Researcher: The target is histone H1, with this sequence: MSTTSQQLITLFEEYKENNDKFSEKGNKAAGTRARKALSEMTKLAKVRRKEIQEAKSTEAVSDTASTSA

The starting minibinder is: HLSAAEQRRQKKAVEVFMQSYDDEADEKFEAILEKYEAKLDAASDGDEYKVFQEVQNEFMKLMLDFLEEEEAKKKLAHQ

Structure prediction before any mutation:
């Protein structure tokens, strides 16, 4: 489990909790926190995407190196 | 109005989706985020709660669909 994955899980749980408060009580602060959580998830999704793309590049190089042995 | 079993399945879907996050998952996830931002910018104060619920529903559908696909792959691997 990567640190980025854990952060995304936590942020989504925060979004759901604040969204419920916003929907049930009209709590404007909860709406603001829900928006913040989504913004932070957007940033971490980009970091996670780069991690995956780097892993793909490393995998391709390893396949080539294996052939030359 | 979710049962305890449904709540556990949704939590599992979130965990599996974020742990198995790939290019396809990222594309779908970011598409929902863009939709949310555009809809929220266009929404009046009275409609914001509706947008937040739609976004949550779309995320949950995406993650639940992803979990079902992963479970189907595991079943095929065990045949």
């Amino acid at each position: 489990m990567s640190t980025t994955s854990q952060q995304l899980i936590t942020l989504f749980e925060e979004y759901k909790e604040n969204n419920d408060k916003f929907s049930e009580k009209g709590n404007k602060a909860a709406g603001t926190r829900a928006r913040k959580a989504l913004s932070e998830m957007t940033k971490l999704a980009k970091v996670r995407r780069k991690e995956i793309q780097e892993a793909k590049s490393t995998e391709a190089v390893s396949d080539t190196a294996s052939t030359s042995a | 109005h979710l049962s305890a079993a449904e709540q556990r399945r949704q939590k599992k879907a979130v965990e599996v989706f974020m742990q198995s996050y790939d290019d396809e998952a990222d594309e779908k996830f970011e598409a929902i985020l863009e939709k949310y931002e555009a809809k929220l910018d266009a929404a009046s104060d009275g409609d914001e709660y509706k947008v937040f619920q739609e976004v949550q529903n779309e995320f949950m559908k995406l993650m639940l669909d992803f979990l079902e696909e992963e479970e189907a792959k595991k079943k095929l691997a065990h045949q």

Modeller: All structures and outcomes here are computed predictions, judged at the binding interface rather than measured.

Researcher: The first mutation in the binder is Phe52Leu. The phenylalanine touches the target's Tyr15, Phe22, Gly31, Ala34 and Arg35, with a backbone hydrogen bond to Tyr15. What happens?

Modeller: Computed binding goes up, and this becomes the baseline. Leucine keeps that bond and the contacts with target Phe22 and Arg35, and adds a backbone bond to target Asn19. A smaller hydrophobic side chain may let the helices settle together better.

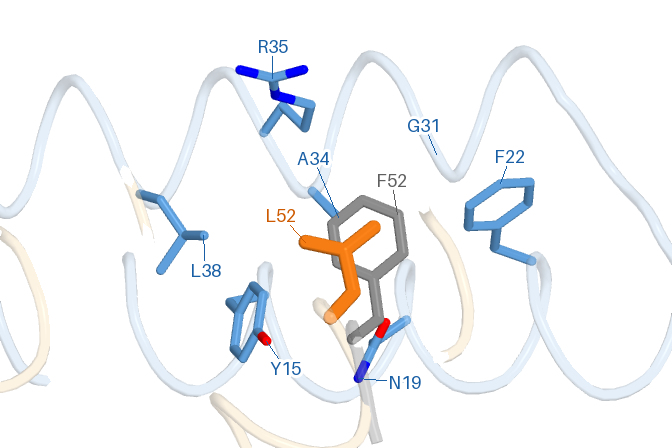
Phe52Leu, with the old side chain gray, the new one orange and target residues, including Tyr15, Phe22 and Arg35, blue. In every panel, a dashed line is a polar contact in that particular model; some don't hold up in repeat predictions, and the text doesn't count them.

Researcher: What about Gln56Glu? The glutamine lies against target Tyr15 and Lys16 and hydrogen-bonds to Asn19.

Modeller: Predicted binding is about the same, so the baseline stays. Glutamate, similar in shape, keeps those contacts but loses a backbone bond to target Tyr15. Its charge brings no salt bridge.

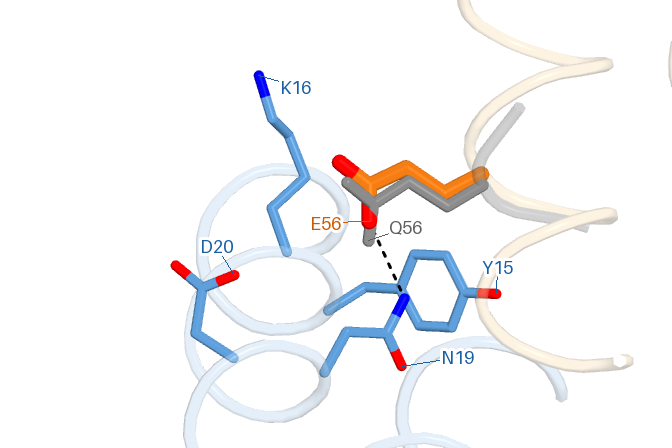
Gln56Glu beside target Tyr15, Lys16 and Asn19.

Researcher: The next round pairs Val14Ile with Tyr21Asp. The valine, in the first helix, touches target Ile9 and Phe12; the loop tyrosine rests on target Arg48.

Modeller: Computed binding hardly moves, and neither is kept. Isoleucine has the same partners as valine, while aspartate only grazes target Arg48 and Ile52. Gains and losses elsewhere may cancel.

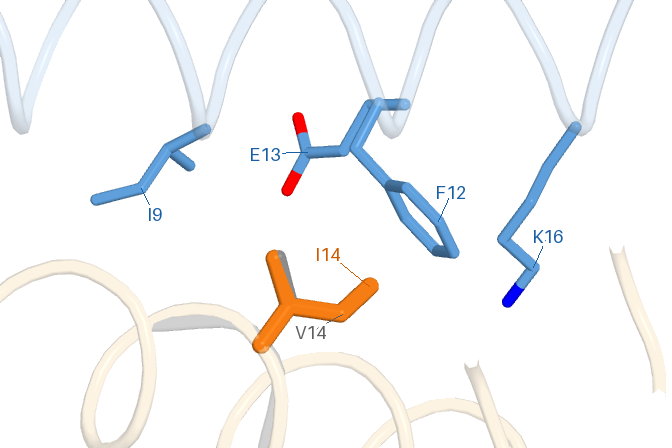
Val14Ile beside target Ile9 and Phe12.

Researcher: And Tyr21Leu with Asp41Lys? That replaces the tyrosine on target Arg48 and a second-helix aspartate salt-bridged to target Arg35.

Modeller: The pair is predicted to bind about equally well, leaving the baseline unchanged. Leucine meets target Ile52, and lysine finds no steady partner. Either that bridge is dispensable or the leucine compensates.

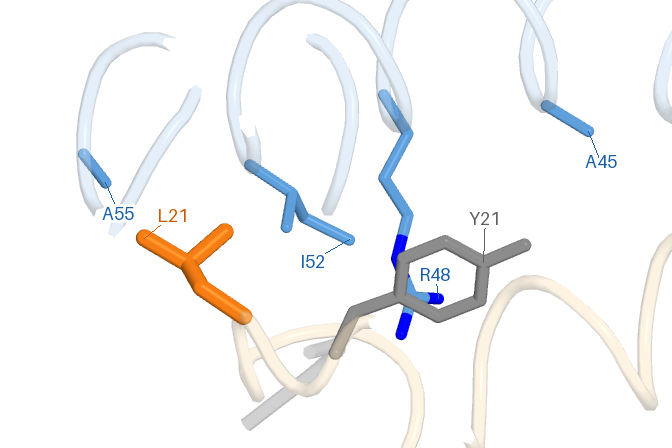
Tyr21Leu beside target Arg48 and Ile52.

Researcher: Phe59Tyr adds a hydroxyl to a third-helix ring that sits against target Phe12. Does it matter?

Modeller: Not appreciably for computed binding, so phenylalanine stays. Tyrosine preserves the ring contact, which may be what counts, although binder Gln10 loses its hydrogen bond to target Lys16.

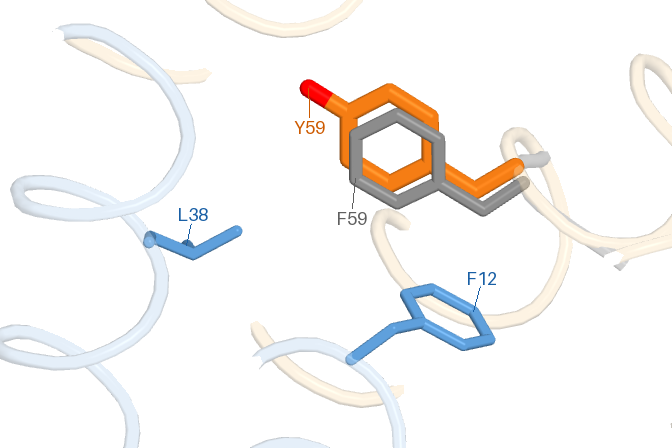
Phe59Tyr beside target Phe12 and Leu38.

Researcher: How does Leu52Lys fare? The leucine touches target Phe22 and Arg35, with backbone bonds to Tyr15 and Asn19.

Modeller: It is predicted to bind worse, and leucine stays. Lysine hydrogen-bonds to the backbone of target Gly31 but loses the Tyr15 bond and Arg35 contact. A positive charge probably suits this partly hydrophobic site beside an arginine poorly.

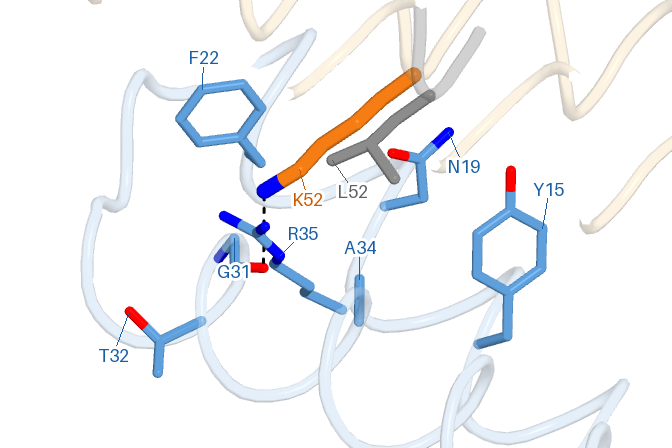
Leu52Lys beside target Phe22, Gly31 and Arg35.

Researcher: In the second helix, binder Leu33 touches target Thr42. What does Leu33Ile do?

Modeller: Computed binding holds level, and it isn't adopted. Isoleucine only brushes the threonine, suggesting that this contact contributes little.

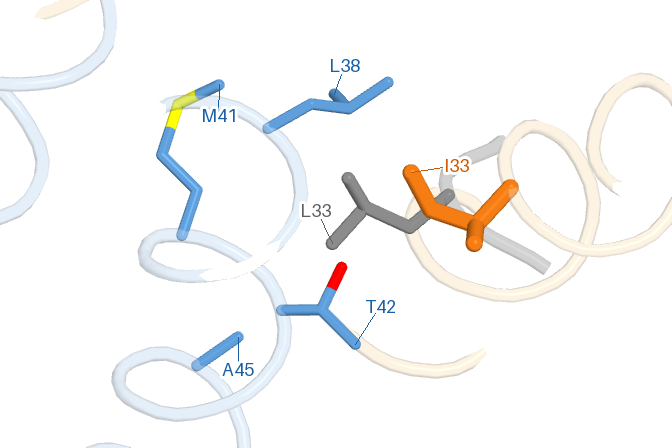
Leu33Ile beside target Leu38, Met41 and Thr42.

Researcher: Val55Ala shortens a third-helix side chain lying against target Tyr15 and Leu38. What follows?

Modeller: The design is predicted to bind better and becomes the baseline. Alanine scarcely reaches target Tyr15, but binder Phe59 now meets that ring, binder Leu52 reaches target Ala34, and binder Glu37 hydrogen-bonds to target Thr42. Removing bulk seems to let the neighbours close in.

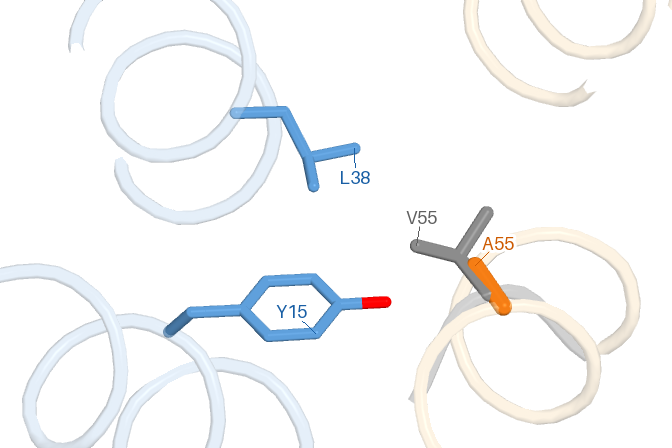
Val55Ala beside target Tyr15 and Leu38.

Researcher: Next come Asp26His and Tyr49Ala together. The aspartate, in the second helix, forms a salt bridge with target Arg49; the tyrosine, in the third, touches target Phe22 and Ser23.

Modeller: Computed binding goes up sharply, and both join the baseline. Histidine lies against target Arg49 and Ile52, and alanine still touches target Phe22. Binder Met18, Gln19 and Ser20 gain backbone bonds to target Arg48, though binder Asp23 loses its bridge to target Lys56. A better-seated loop may explain the gain, but neither mutation can be credited alone.

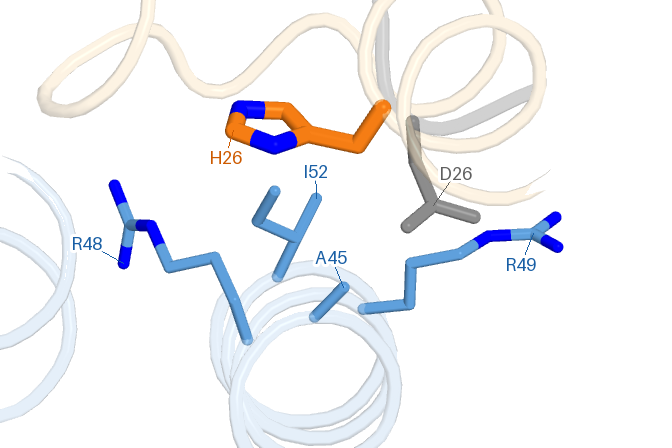
Asp26His beside target Arg48, Arg49 and Ile52.

Researcher: Binder Tyr21 now rests on target Ile52 and Ala55. What about Tyr21Asp by itself?

Modeller: There is little change in predicted binding, so tyrosine remains. Aspartate forms a salt bridge with target Arg48, but binder Met18 and Gln19 lose their backbone bonds to it, plausibly an even trade.

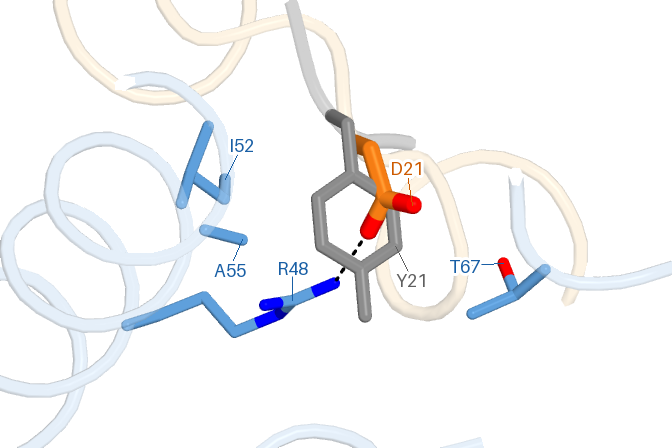
Tyr21Asp beside target Arg48, Ile52 and Ala55.

Researcher: Glu37Lys reverses the charge of the second-helix residue that hydrogen-bonds to target Thr42. With what result?

Modeller: Computed binding goes down, and the baseline stands. Lysine makes no lasting contact, and backbone bonds to target Arg48 are lost too. The threonine may need a hydrogen-bond acceptor, and this basic target helix may repel lysine.

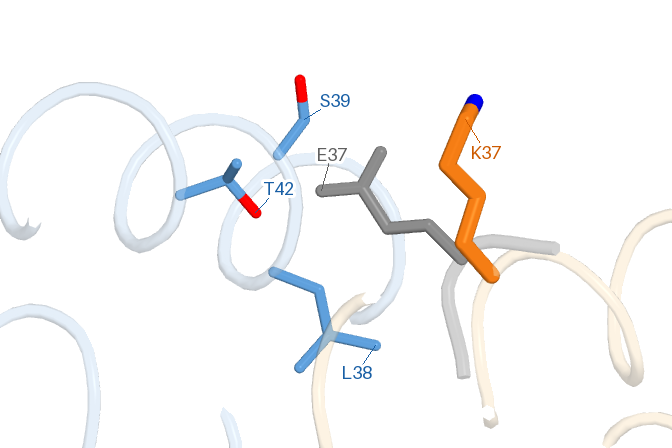
Glu37Lys beside target Leu38, Ser39 and Thr42.

Researcher: And Ala55Leu with Phe59Tyr? The alanine just grazes target Tyr15, while the phenylalanine now touches target Phe12, Tyr15 and Leu38.

Modeller: That pair is predicted to bind far worse and is dropped. Leucine takes up target Tyr15 and Leu38, leaving tyrosine only Phe12. Crowding at position 55 would fit the earlier alanine result, but Phe59Tyr was neutral only on an older baseline and could contribute here.

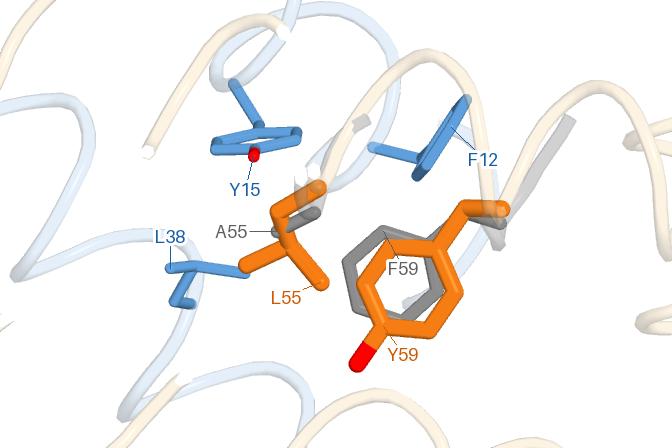
Ala55Leu and Phe59Tyr beside target Phe12, Tyr15 and Leu38.

Researcher: What does Glu37Arg do in place of the glutamate bonded to target Thr42?

Modeller: Predicted binding goes down, so glutamate stays. Arginine has no stable partner, and backbone bonds to target Arg48 disappear again. Both positive residues behave alike, suggesting a preference for an acid or acceptor here.

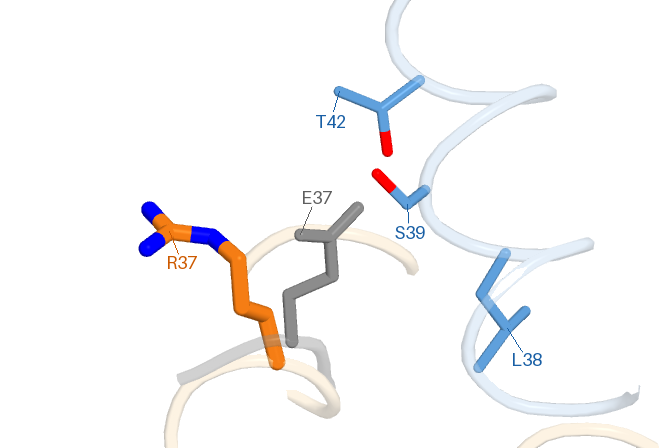
Glu37Arg beside target Leu38, Ser39 and Thr42.

Researcher: This round combines His26Ile and Leu52Ile. Histidine touches target Arg49 and Ile52; leucine touches target Phe22, Ala34 and Arg35, with backbone bonds to Tyr15 and Asn19.

Modeller: Together they are predicted to bind worse, and neither is kept. Binder Ile26 adds contact with target Arg48. Binder Ile52 leans on target Tyr15 and Asn19 but loses the Asn19 bond and Arg35 contact. Branching near the backbone may suit these helical positions less well, though the two effects can't be separated.

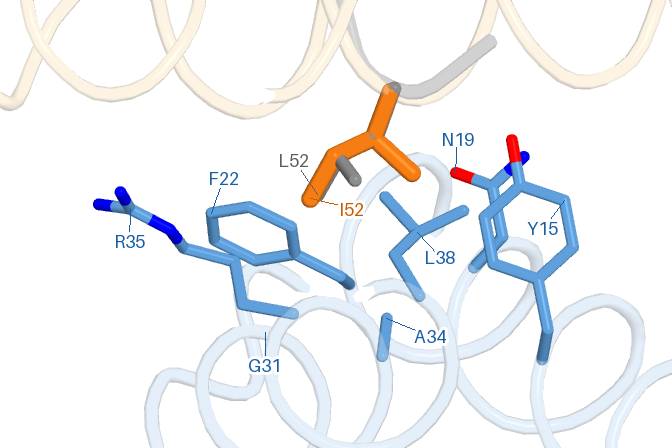
Leu52Ile beside target Tyr15, Asn19, Phe22 and Arg35.

Researcher: In the third helix, binder Glu48 touches target Phe22 and forms a salt bridge with Arg35. How about Glu48Val?

Modeller: Computed binding goes down steeply, and glutamate is retained. Valine still touches target Phe22 but loses Arg35 altogether, and backbone bonds to target Arg48 also go. Losing the charge pair is the likely cause.

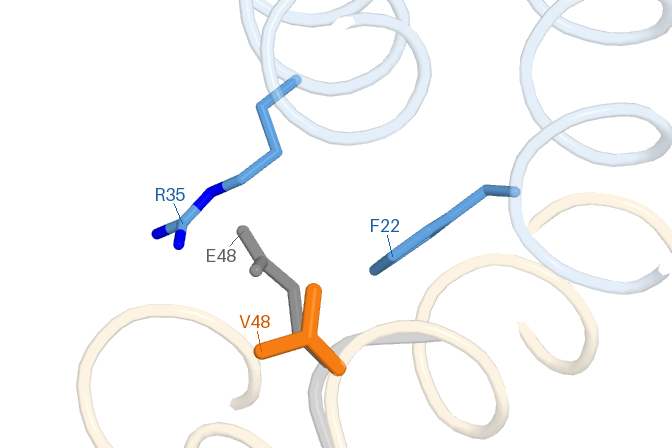
Glu48Val beside target Phe22 and Arg35.

Researcher: Lys11Ile changes a first-helix lysine that only skims target Glu13. Any effect?

Modeller: Computed binding is essentially unchanged, and the baseline stays. Isoleucine makes no consistent contact, so the position appears peripheral.

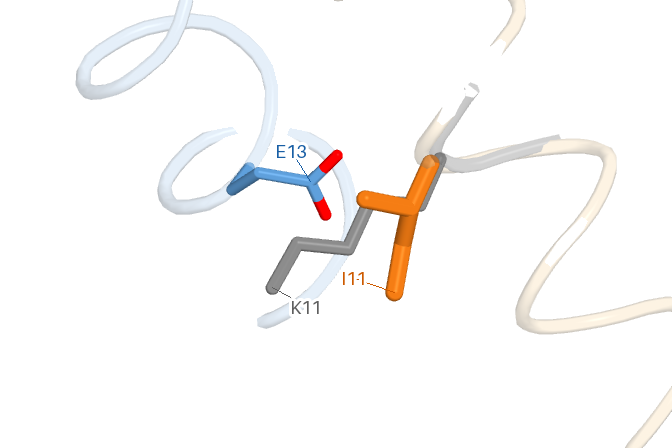
Lys11Ile near target Glu13.

Researcher: What about Met18Glu with Met63Trp? Binder Met18 sits against target Leu8, Ile9 and Phe12, with a backbone bond to Arg48; binder Met63 touches target Phe12.

Modeller: The design is predicted to bind much worse, so both methionines stay. Glutamate touches only target Gln6 and Ile9, while tryptophan covers Ile9 and Phe12, and other first-helix contacts are lost. Charge on a hydrophobic patch, the bulky ring, or both may displace that helix.

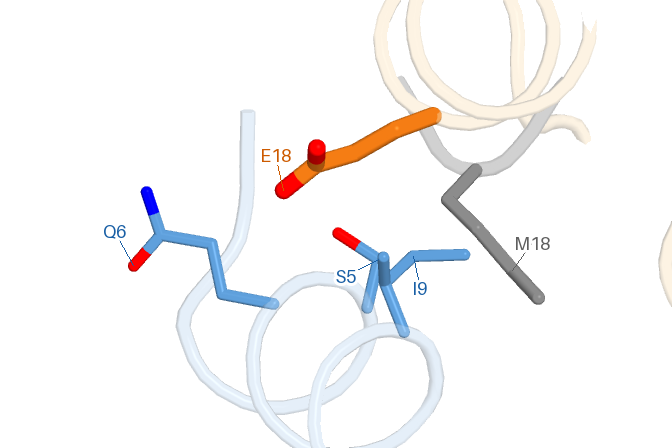
Met18Glu beside target Ser5, Gln6 and Ile9, with the old binder laid onto the new pose.

Researcher: Which design comes out best overall?

Modeller: The one carrying Asp26His, Tyr49Ala, Phe52Leu and Val55Ala, which is predicted to bind far better than the start, with a confidently modelled interface. Its sequence is: HLSAAEQRRQKKAVEVFMQSYDDEAHEKFEAILEKYEAKLDAASDGDEAKVLQEAQNEFMKLMLDFLEEEEAKKKLAHQ

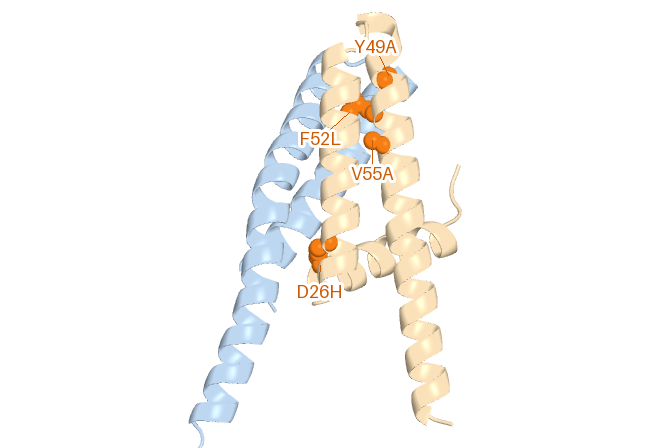
The final complex, with the target pale blue, the binder pale orange and side chains that differ from the start as orange spheres.

Researcher: So what does this target want from a binder?

Modeller: The predictions favor a closely fitted hydrophobic centre. Binder Val14, Met18, Phe59, Met60 and Met63 surround target Phe12. Around target Tyr15 and Phe22, moderate or small side chains do best: leucine at binder position 52 and alanine at 55.

They also favor acids alongside that centre, particularly binder Glu48 facing target Arg35 and binder Glu37 facing target Thr42. Binder His26 and Ala49 are favored as a pair, accompanied by backbone bonds to target Arg48. Binder positions 11 and 21 look more tolerant, and 14, 33 and 56 accept close substitutes.

The predictions argue against positive charge at binder positions 37 and 52, and against trading the acid at 48 for valine. They also disfavor three combinations: leucine at 55 with tyrosine at 59, isoleucine at both 26 and 52, and glutamate at 18 with tryptophan at 63.